The starting design is a nanobody modelled against a YhbY family RNA-binding protein from a Betaproteobacteria bacterium. Every structure and binding outcome described here comes from computation, not from experiment.

Target sequence: MSAISPAERRALKARAQALDPVVLIGHDGLTAAVVAEIERALAAHELIKVRAGGMAREARALAMAEICERTGAAPVHSIGKVLLLWKENPQKREAERRRARALAAPIRSERPGSRSSSPPRGSAPRPGRRRTSR

Starting nanobody, numbered sequentially along the chain: QVQLVESGGGLVQPGGSLRLSCAASGITLSRYSSGWYRQAPGKQRELVARSFTRGWTVYADSVKGRFTISRDNDKSTVYLQMNSLKPEDTAVYYCNIRDPKAKDLGEGESWGQGTQVTVSS

Predicted complex (target, then binder):
């Protein structure tokens, strides 16, 4: 995501109010290890807070830009010593879409008799495009 | 291979202006972040301005409103327009580029040789 609209930014800021920071930038600053930790947090949560408590204002502005450059995240907001970052994770969205589709599917099993639903908590058949056609 | 050549430095009076250029060869400039740093005698090198590939810029507080970083991708050149110059801006100015895909912050980074800027009445 390269740029977010003002409406998207407002929505993300509202979502973020209850979040706690998940990454701390320590005295060593924005190291490769810290960047990797941020990447993992973005992949897991998409919207994260990073605390940059030991940095002066100029250093925090530079750190925000560097993080977004290296991770692909969008800078959402910076207030005090906390940086708010957003990065869409397509794999997570795809998994959510797949789950939503499964919940909407009719209960099968058009099976004889025991139309118990339990064949498996899943009858797989659809072929490899299962996920693809109907 | 990457080569960066700065130019445009010199002696200027307080309140004057200079435009620094950094000609970059061996790269597609639009794929790199680029910046200007300066080092005065006896001091550590410090950030002046940096332009990131995703479009934002960062300036040191001491130069905000007076300096502007820009680039011309067709000419493969990074610029620093310096207005309202002060004696404390006296330093060697270095051009820097960095590949944002490099694993470590120091990797994929290149520096020019520097150009002297002297602001003196």
């Amino acid at each position: 995501m390269s740029a977010i609209s003002p409406a998207e930014r407002r929505a993300l800021k509202a979502r973020a109010q209850a979040l706690d920071p998940v990454v701390l930038i320590g005295h060593d600053g924005l190291t490769a290890a810290v960047v990797a930790e941020i990447e993992r947090a973005l992949a897991a949560h998409e919207l994260i807070k990073v605390r940059a408590g030991g940095m002066a204002r100029e250093a925090r502005a530079l750190a925000m830009a560097e993080i977004c450059e290296r991770t692909g995240a969008a800078p959402v907001h910076s207030i005090g010593k906390v940086l708010l970052l957003w990065k869409e994770n397509p794999q997570k969205r795809e998994a959510e879409r797949r789950r939503a589709r499964a919940l909407a599917a009719p209960i099968r099993s058009e099976r004889p008799g025991s139309r118990s639903s339990s064949p498996p908590r899943g009858s797989a058949p659809r072929p490899g495009r299962r996920r693809t056609s109907r | 291979q990457v080569q960066l050549v700065e130019s445009g430095g010199g002696l200027v009076q307080p309140g004057g202006s200079l435009r620094l250029s950094c000609a970059a060869s061996g790269i597609t400039l639009s794929r790199y972040s680029s910046g200007w740093y300066r080092q005065a005698p006896g001091k550590q090198r410090e950030l002046v301005a940096r332009s990131f590939t995703r479009g934002w810029t960062v300036y040191a507080d001491s130069v905000k409103g007076r300096f502007t970083i820009s680039r011309d991708n067709d000419k493969s050149t990074v610029y620093l327009q310096m207005n309202s110059l002060k004696p404390e801006d006296t330093a060697v100015y270095y051009c820097n580029i960095r590949d944002p895909k490099a694993k470590d912050l120091g990797e994929g980074e290149s520096w020019g040789q520097g150009t002297q800027v002297t602001v003196s009445s």

The nanobody lies along the target helix that includes Arg57 to Arg70. Its CDR2 covers the middle through Phe52, Thr53, Trp56 and Val58. At one end, framework residue Asp61 pairs with target Arg57, while toward the other, CDR3 meets target Arg70 and contributes a salt bridge from Arg98 to target Glu66.

The first mutant, F52M/L105T, replaces a ring that spans target Leu62, Ala65, Glu66 and Glu69, and a CDR3 leucine resting on target Arg70. It comes out far behind in the prediction. Thr105 hydrogen-bonds to Arg70, but Met52 covers only Ala65 and Glu69, suggesting that a flexible chain is a poor substitute for a broad ring on this helix.

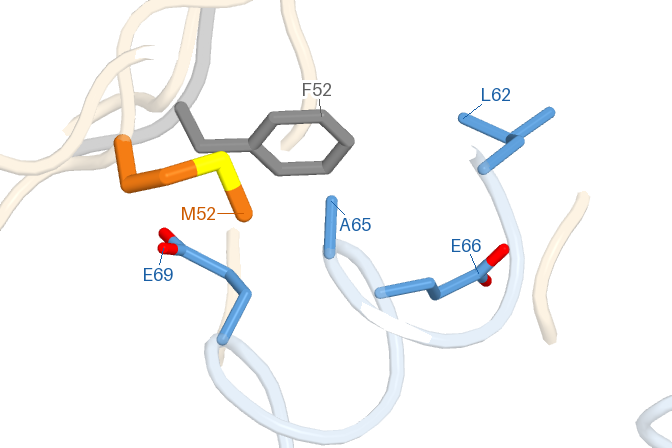
F52M beside target Leu62, Ala65, Glu66 and Glu69, with the old side chain gray, the new one orange and target residues blue. Only one of the repeated predictions is pictured each time, with dashes for its possible hydrogen bonds; the text follows the consensus of the predictions, so the two can differ.

In T53R/D104Q, the threonine packs against target Glu69 and hydrogen-bonds to it through both backbone and side chain, whereas the CDR3 aspartate only grazes target Ala32. The pair is predicted to destabilize the complex. Arg53 trades the side-chain hydrogen bond for a salt bridge, and Gln104 finds no lasting partner. The charge pair may not repay the cost of ordering a long side chain.

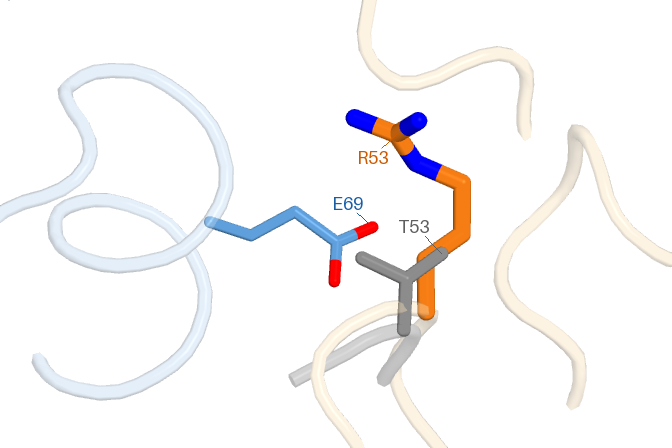
T53R with target Glu69.

F52V/R54L alters the helix-spanning ring together with a CDR2 arginine that hydrogen-bonds to the backbone of target Cys68, Gly72 and Ala73. This mutant falls far behind in the prediction. It cannot be placed reliably on the target, perhaps because packing and polar anchoring are removed together.

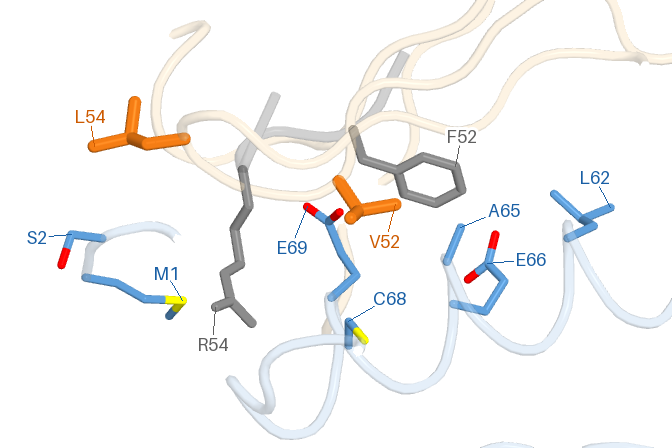
F52V and R54L near target Leu62, Ala65, Glu66, Cys68 and Glu69.

W56M/L105V changes the tryptophan lying on target Ala65, Cys68 and Pro75, and the leucine on target Arg70. It comes out ahead in the prediction and becomes the parent sequence. Met56 keeps the same partners, Val105 only brushes Arg70, and binder Val58 gains target Ala61. Methionine may fit this nonpolar patch more easily than the bulky indole, although neither substitution is tested alone.

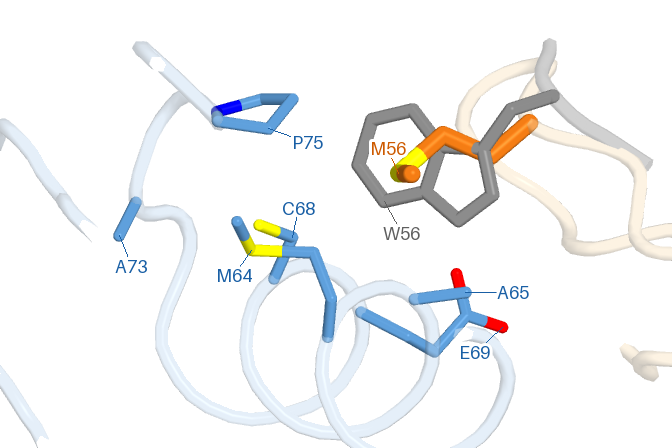
W56M among target Ala65, Cys68, Pro75 and their neighbours.

R54Y/K103L is built on this parent, in which Arg54 hydrogen-bonds with target Glu69 and Gly72, and the backbone of CDR3 Lys103 bonds to target Arg70. The prediction puts the mutant behind. Leu103 preserves the backbone bond, and Tyr54 lies on target Met1, Ala65 and Glu69, bonding to the Ala65 backbone. Binder Met56 loses Cys68 and Pro75, so the new ring may be displacing it.

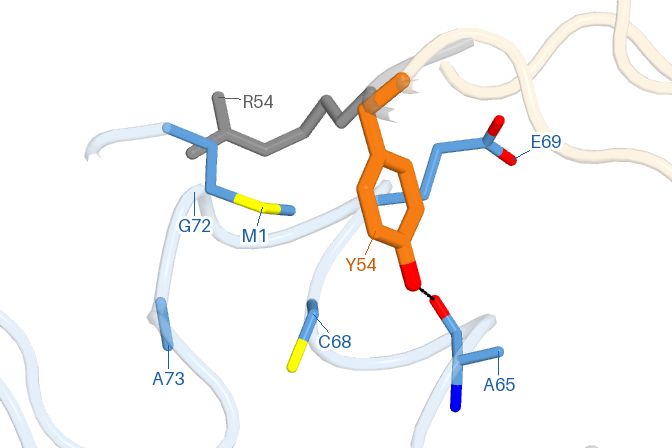
R54Y with target Met1, Ala65, Glu69 and Gly72.

F52L/T53P substitutes the ring on the helix and the adjacent threonine bonded to target Glu69. Strong destabilization of the complex is predicted. Leu52 reaches only target Ala65 and Glu69, and Pro53 makes scant contact. Proline has neither a hydroxyl nor a backbone NH, which probably compounds the loss of packing.

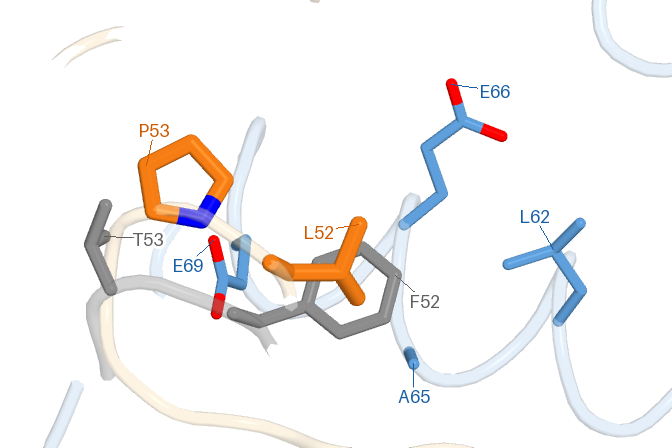
F52L and T53P against target Leu62, Ala65, Glu66 and Glu69.

P100A/G106N involves two CDR3 residues, a proline packed on target Glu69 and a glycine with no persistent contact. The substitutions are predicted to stabilize the complex, and both pass into the parent sequence. Ala100 still meets Glu69, and Asn106 stays free of the target. Elsewhere, binder Arg50 gains target Leu62 and Arg54 gains target Ser2, while backbone bonds from Arg54 and Lys103 disappear. These mixed changes do not clearly explain the result.

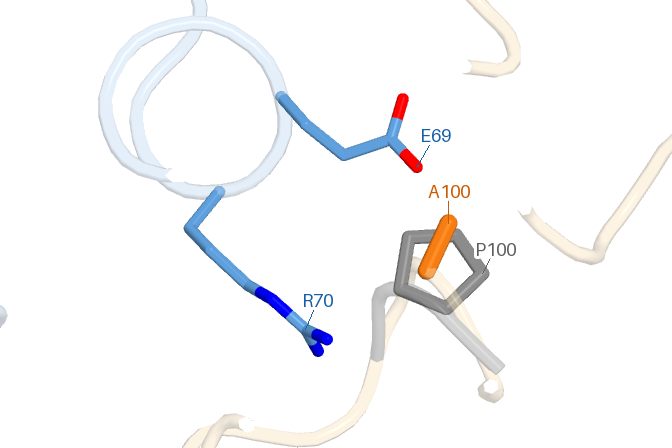
P100A near target Glu69 and Arg70.

R54I/A100L replaces the arginine, now bonded to target Ser2 and the backbone of Cys68, Gly72 and Ala73, along with the new alanine on target Glu69. The mutant comes out about level in the prediction, and the parent is retained. Ile54 packs against target Met1, Cys68 and Glu69, while Leu100 keeps Glu69 and adds a backbone bond to Arg70. These contacts may offset the lost arginine bonds.

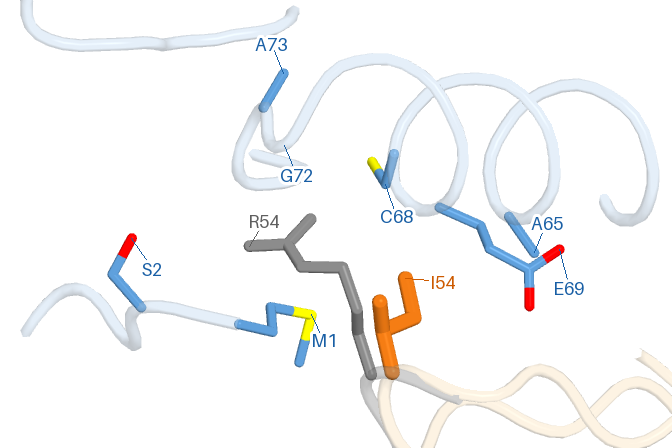
R54I with target Met1, Ser2, Cys68, Glu69 and Gly72.

In F52L/M56I, the substitutions fall on the ring over the helix and the methionine on target Ala65, Cys68 and Pro75. The prediction leaves this mutant far behind. Leu52 misses target Leu62, and Ile56 merely skims Ala65, perhaps because its branched chain lacks the reach of methionine. A new salt bridge from binder Arg50 to target Glu66 apparently cannot compensate.

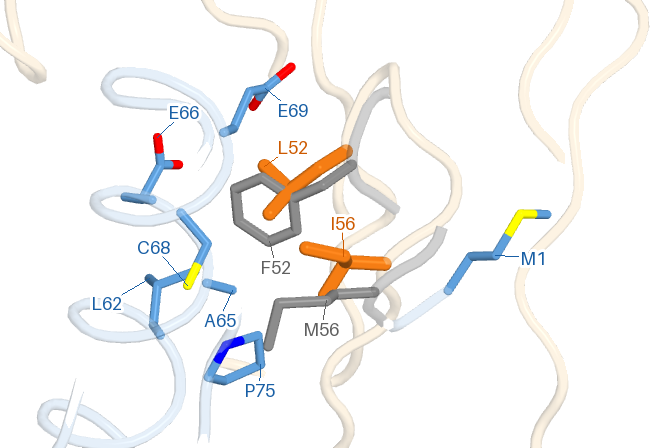
F52L and M56I with target Leu62, Ala65, Glu66, Cys68, Glu69 and Pro75.

S33T/F52R changes a CDR1 serine at the fringe of target Glu69, as well as the ring spanning Leu62 to Glu69. It is predicted to destabilize the complex severely. No dependable binding pose emerges. Although arginine could in principle pair with the nearby glutamates, it probably cannot replace the nonpolar cover over Leu62 and Ala65.

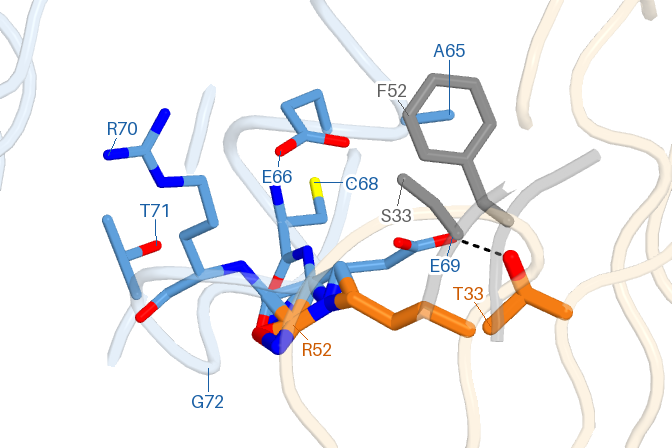
S33T and F52R near target Ala65, Glu66, Glu69 and Arg70.

S33K/F52N revisits the same serine beside target Glu69 and the same ring on the helix. This mutant also comes out far behind in the prediction. Its placement is too uncertain to assign contacts, but a small polar amide would plausibly leave the nonpolar part of the helix uncovered.

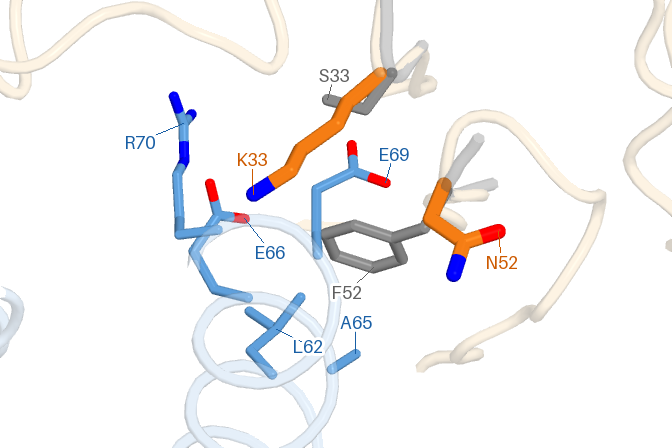
S33K and F52N laid onto the parent's pose, with target Leu62, Ala65, Glu66, Glu69 and Arg70.

F52L/R54L puts leucine in place of both the ring on the helix and the arginine bonded around target Gly72. A large destabilization is predicted. Leu52 retains only target Ala65 and Glu69, and Leu54 has just glancing contacts. Since a mutant with Ile54 holds level, whereas every mutant with Leu52 falls far behind, the missing ring is the likelier cause.

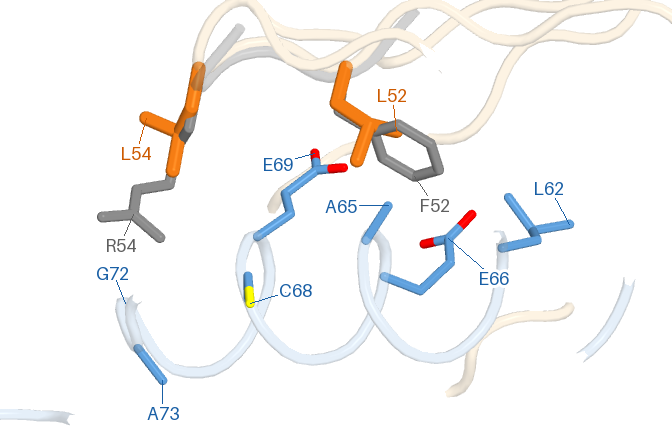
F52L and R54L with target Leu62, Ala65, Glu66, Glu69 and Gly72.

S33Y/R54V exchanges the serine near target Glu69 and the arginine that reaches target Ser2 and the backbone around Gly72. The mutant trails far behind its parent in the prediction. Tyr33 packs on target Glu66 and Glu69, and Val54 also contacts Glu69, but binder Phe52 and Thr53 lose their packing there and Met56 loses target Pro75. The added ring may crowd CDR2 out of position.

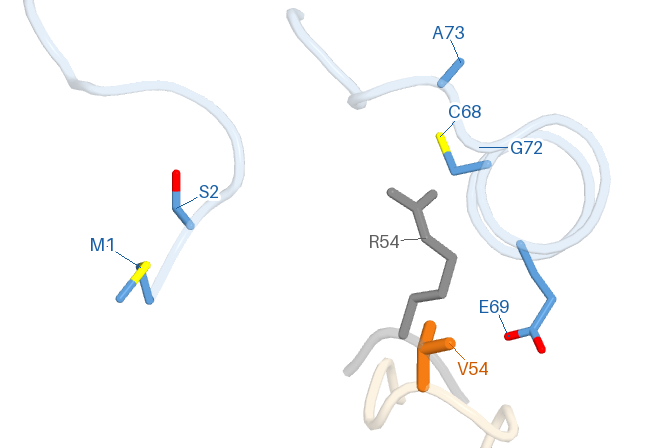
R54V with target Ser2, Cys68, Glu69, Gly72 and Ala73.

A102L/D104V concerns a CDR3 alanine whose backbone bonds to target Arg70, and the aspartate lying loosely by target Ala32 and Arg70. Predicted stability is essentially unchanged, so neither substitution is kept. Leu102 maintains the backbone bond and Val104 remains peripheral, suggesting that the extra nonpolar surface finds little to pack against.

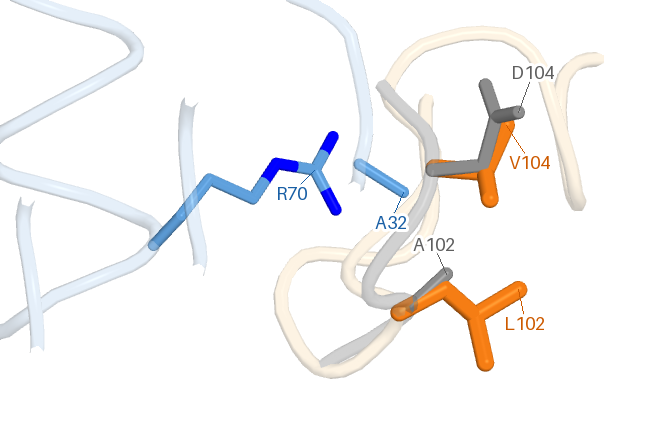
A102L and D104V near target Ala32 and Arg70.

F52W/G55Y replaces the ring on the helix and a CDR2 glycine that scarcely meets target Met1. The prediction places it roughly even with the parent, which stays. Trp52 preserves all the phenylalanine's partners and adds a hydrogen bond to target Glu66, while Tyr55 packs on target Met1, Ala3 and Pro75. A large aromatic side chain thus seems sufficient at position 52, although the extra contacts bring no net gain.

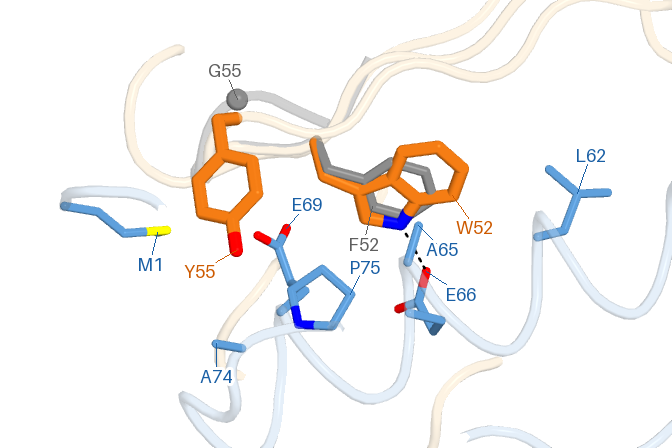
F52W and G55Y with target Met1, Leu62, Ala65, Glu66, Glu69 and Pro75.

A102V/K103M changes the alanine bonded to target Arg70 and the adjacent lysine, which in this parent only brushes target Ala32. It comes out ahead in the prediction and is carried forward. Val102 keeps the backbone bond, and Met103 packs on Ala32 and Val35 of a second target helix. Binder Asp104 settles on target Thr31 and Ala32, and Arg50 forms a salt bridge with target Glu66. An uncharged chain probably suits this nonpolar patch better than lysine, though Val102 may also contribute.

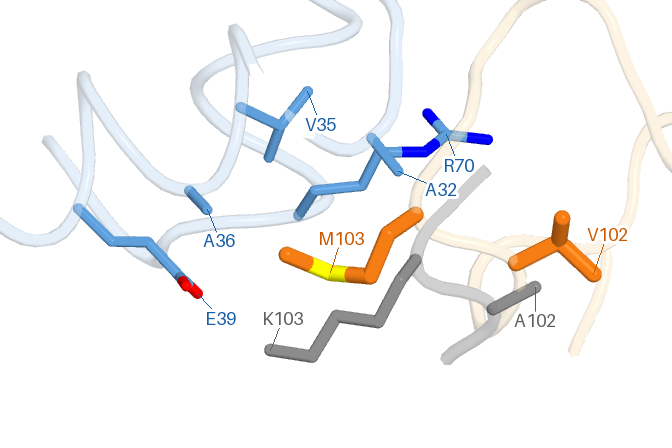
A102V and K103M with target Ala32, Val35 and Arg70.

This mutant is the best design overall, far ahead of the start in the prediction and with a confidently modelled interface. It carries W56M/P100A/A102V/K103M/L105V/G106N. In its model, CDR3 also reaches a target loop, with Val105 contacting Leu30 and Asn106 bonding to the backbone of Asp28.

Final sequence: QVQLVESGGGLVQPGGSLRLSCAASGITLSRYSSGWYRQAPGKQRELVARSFTRGMTVYADSVKGRFTISRDNDKSTVYLQMNSLKPEDTAVYYCNIRDAKVMDVNEGESWGQGTQVTVSS

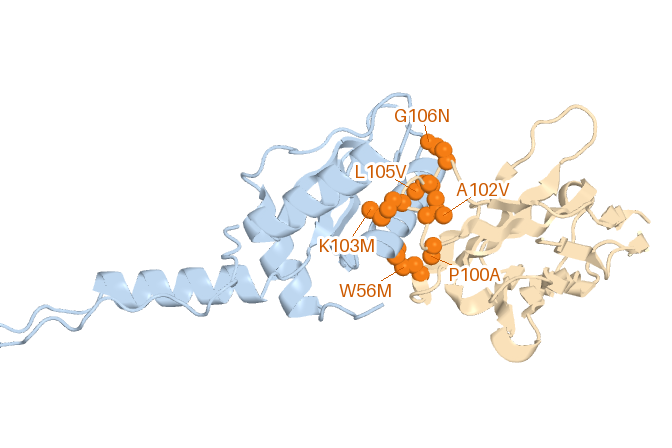
The final complex, with the target pale blue, the binder pale orange and the side chains that differ from the start as orange spheres.

Because the substitutions come in pairs, preferences at single positions remain inferences. Above all, the predictions favor a large aromatic residue at binder position 52, phenylalanine or tryptophan, across target Leu62, Ala65, Glu66 and Glu69. Around it, they favor threonine at 53 to hydrogen-bond with target Glu69, and methionine at 56 to reach target Cys68 and Pro75. Position 54 accepts arginine or, alongside Leu100, isoleucine. Binder Arg50 and Arg98 complement target Glu66, and Asp61 complements target Arg57. In CDR3, the favored design binds target Arg70 through its backbone and places a nonpolar chain at 103 against target Ala32 and Val35. The predictions argue against non-aromatic residues at 52, proline or arginine at 53, isoleucine at 56, and tyrosine at 33 or 54, where new contacts appear to come at the expense of existing CDR2 packing.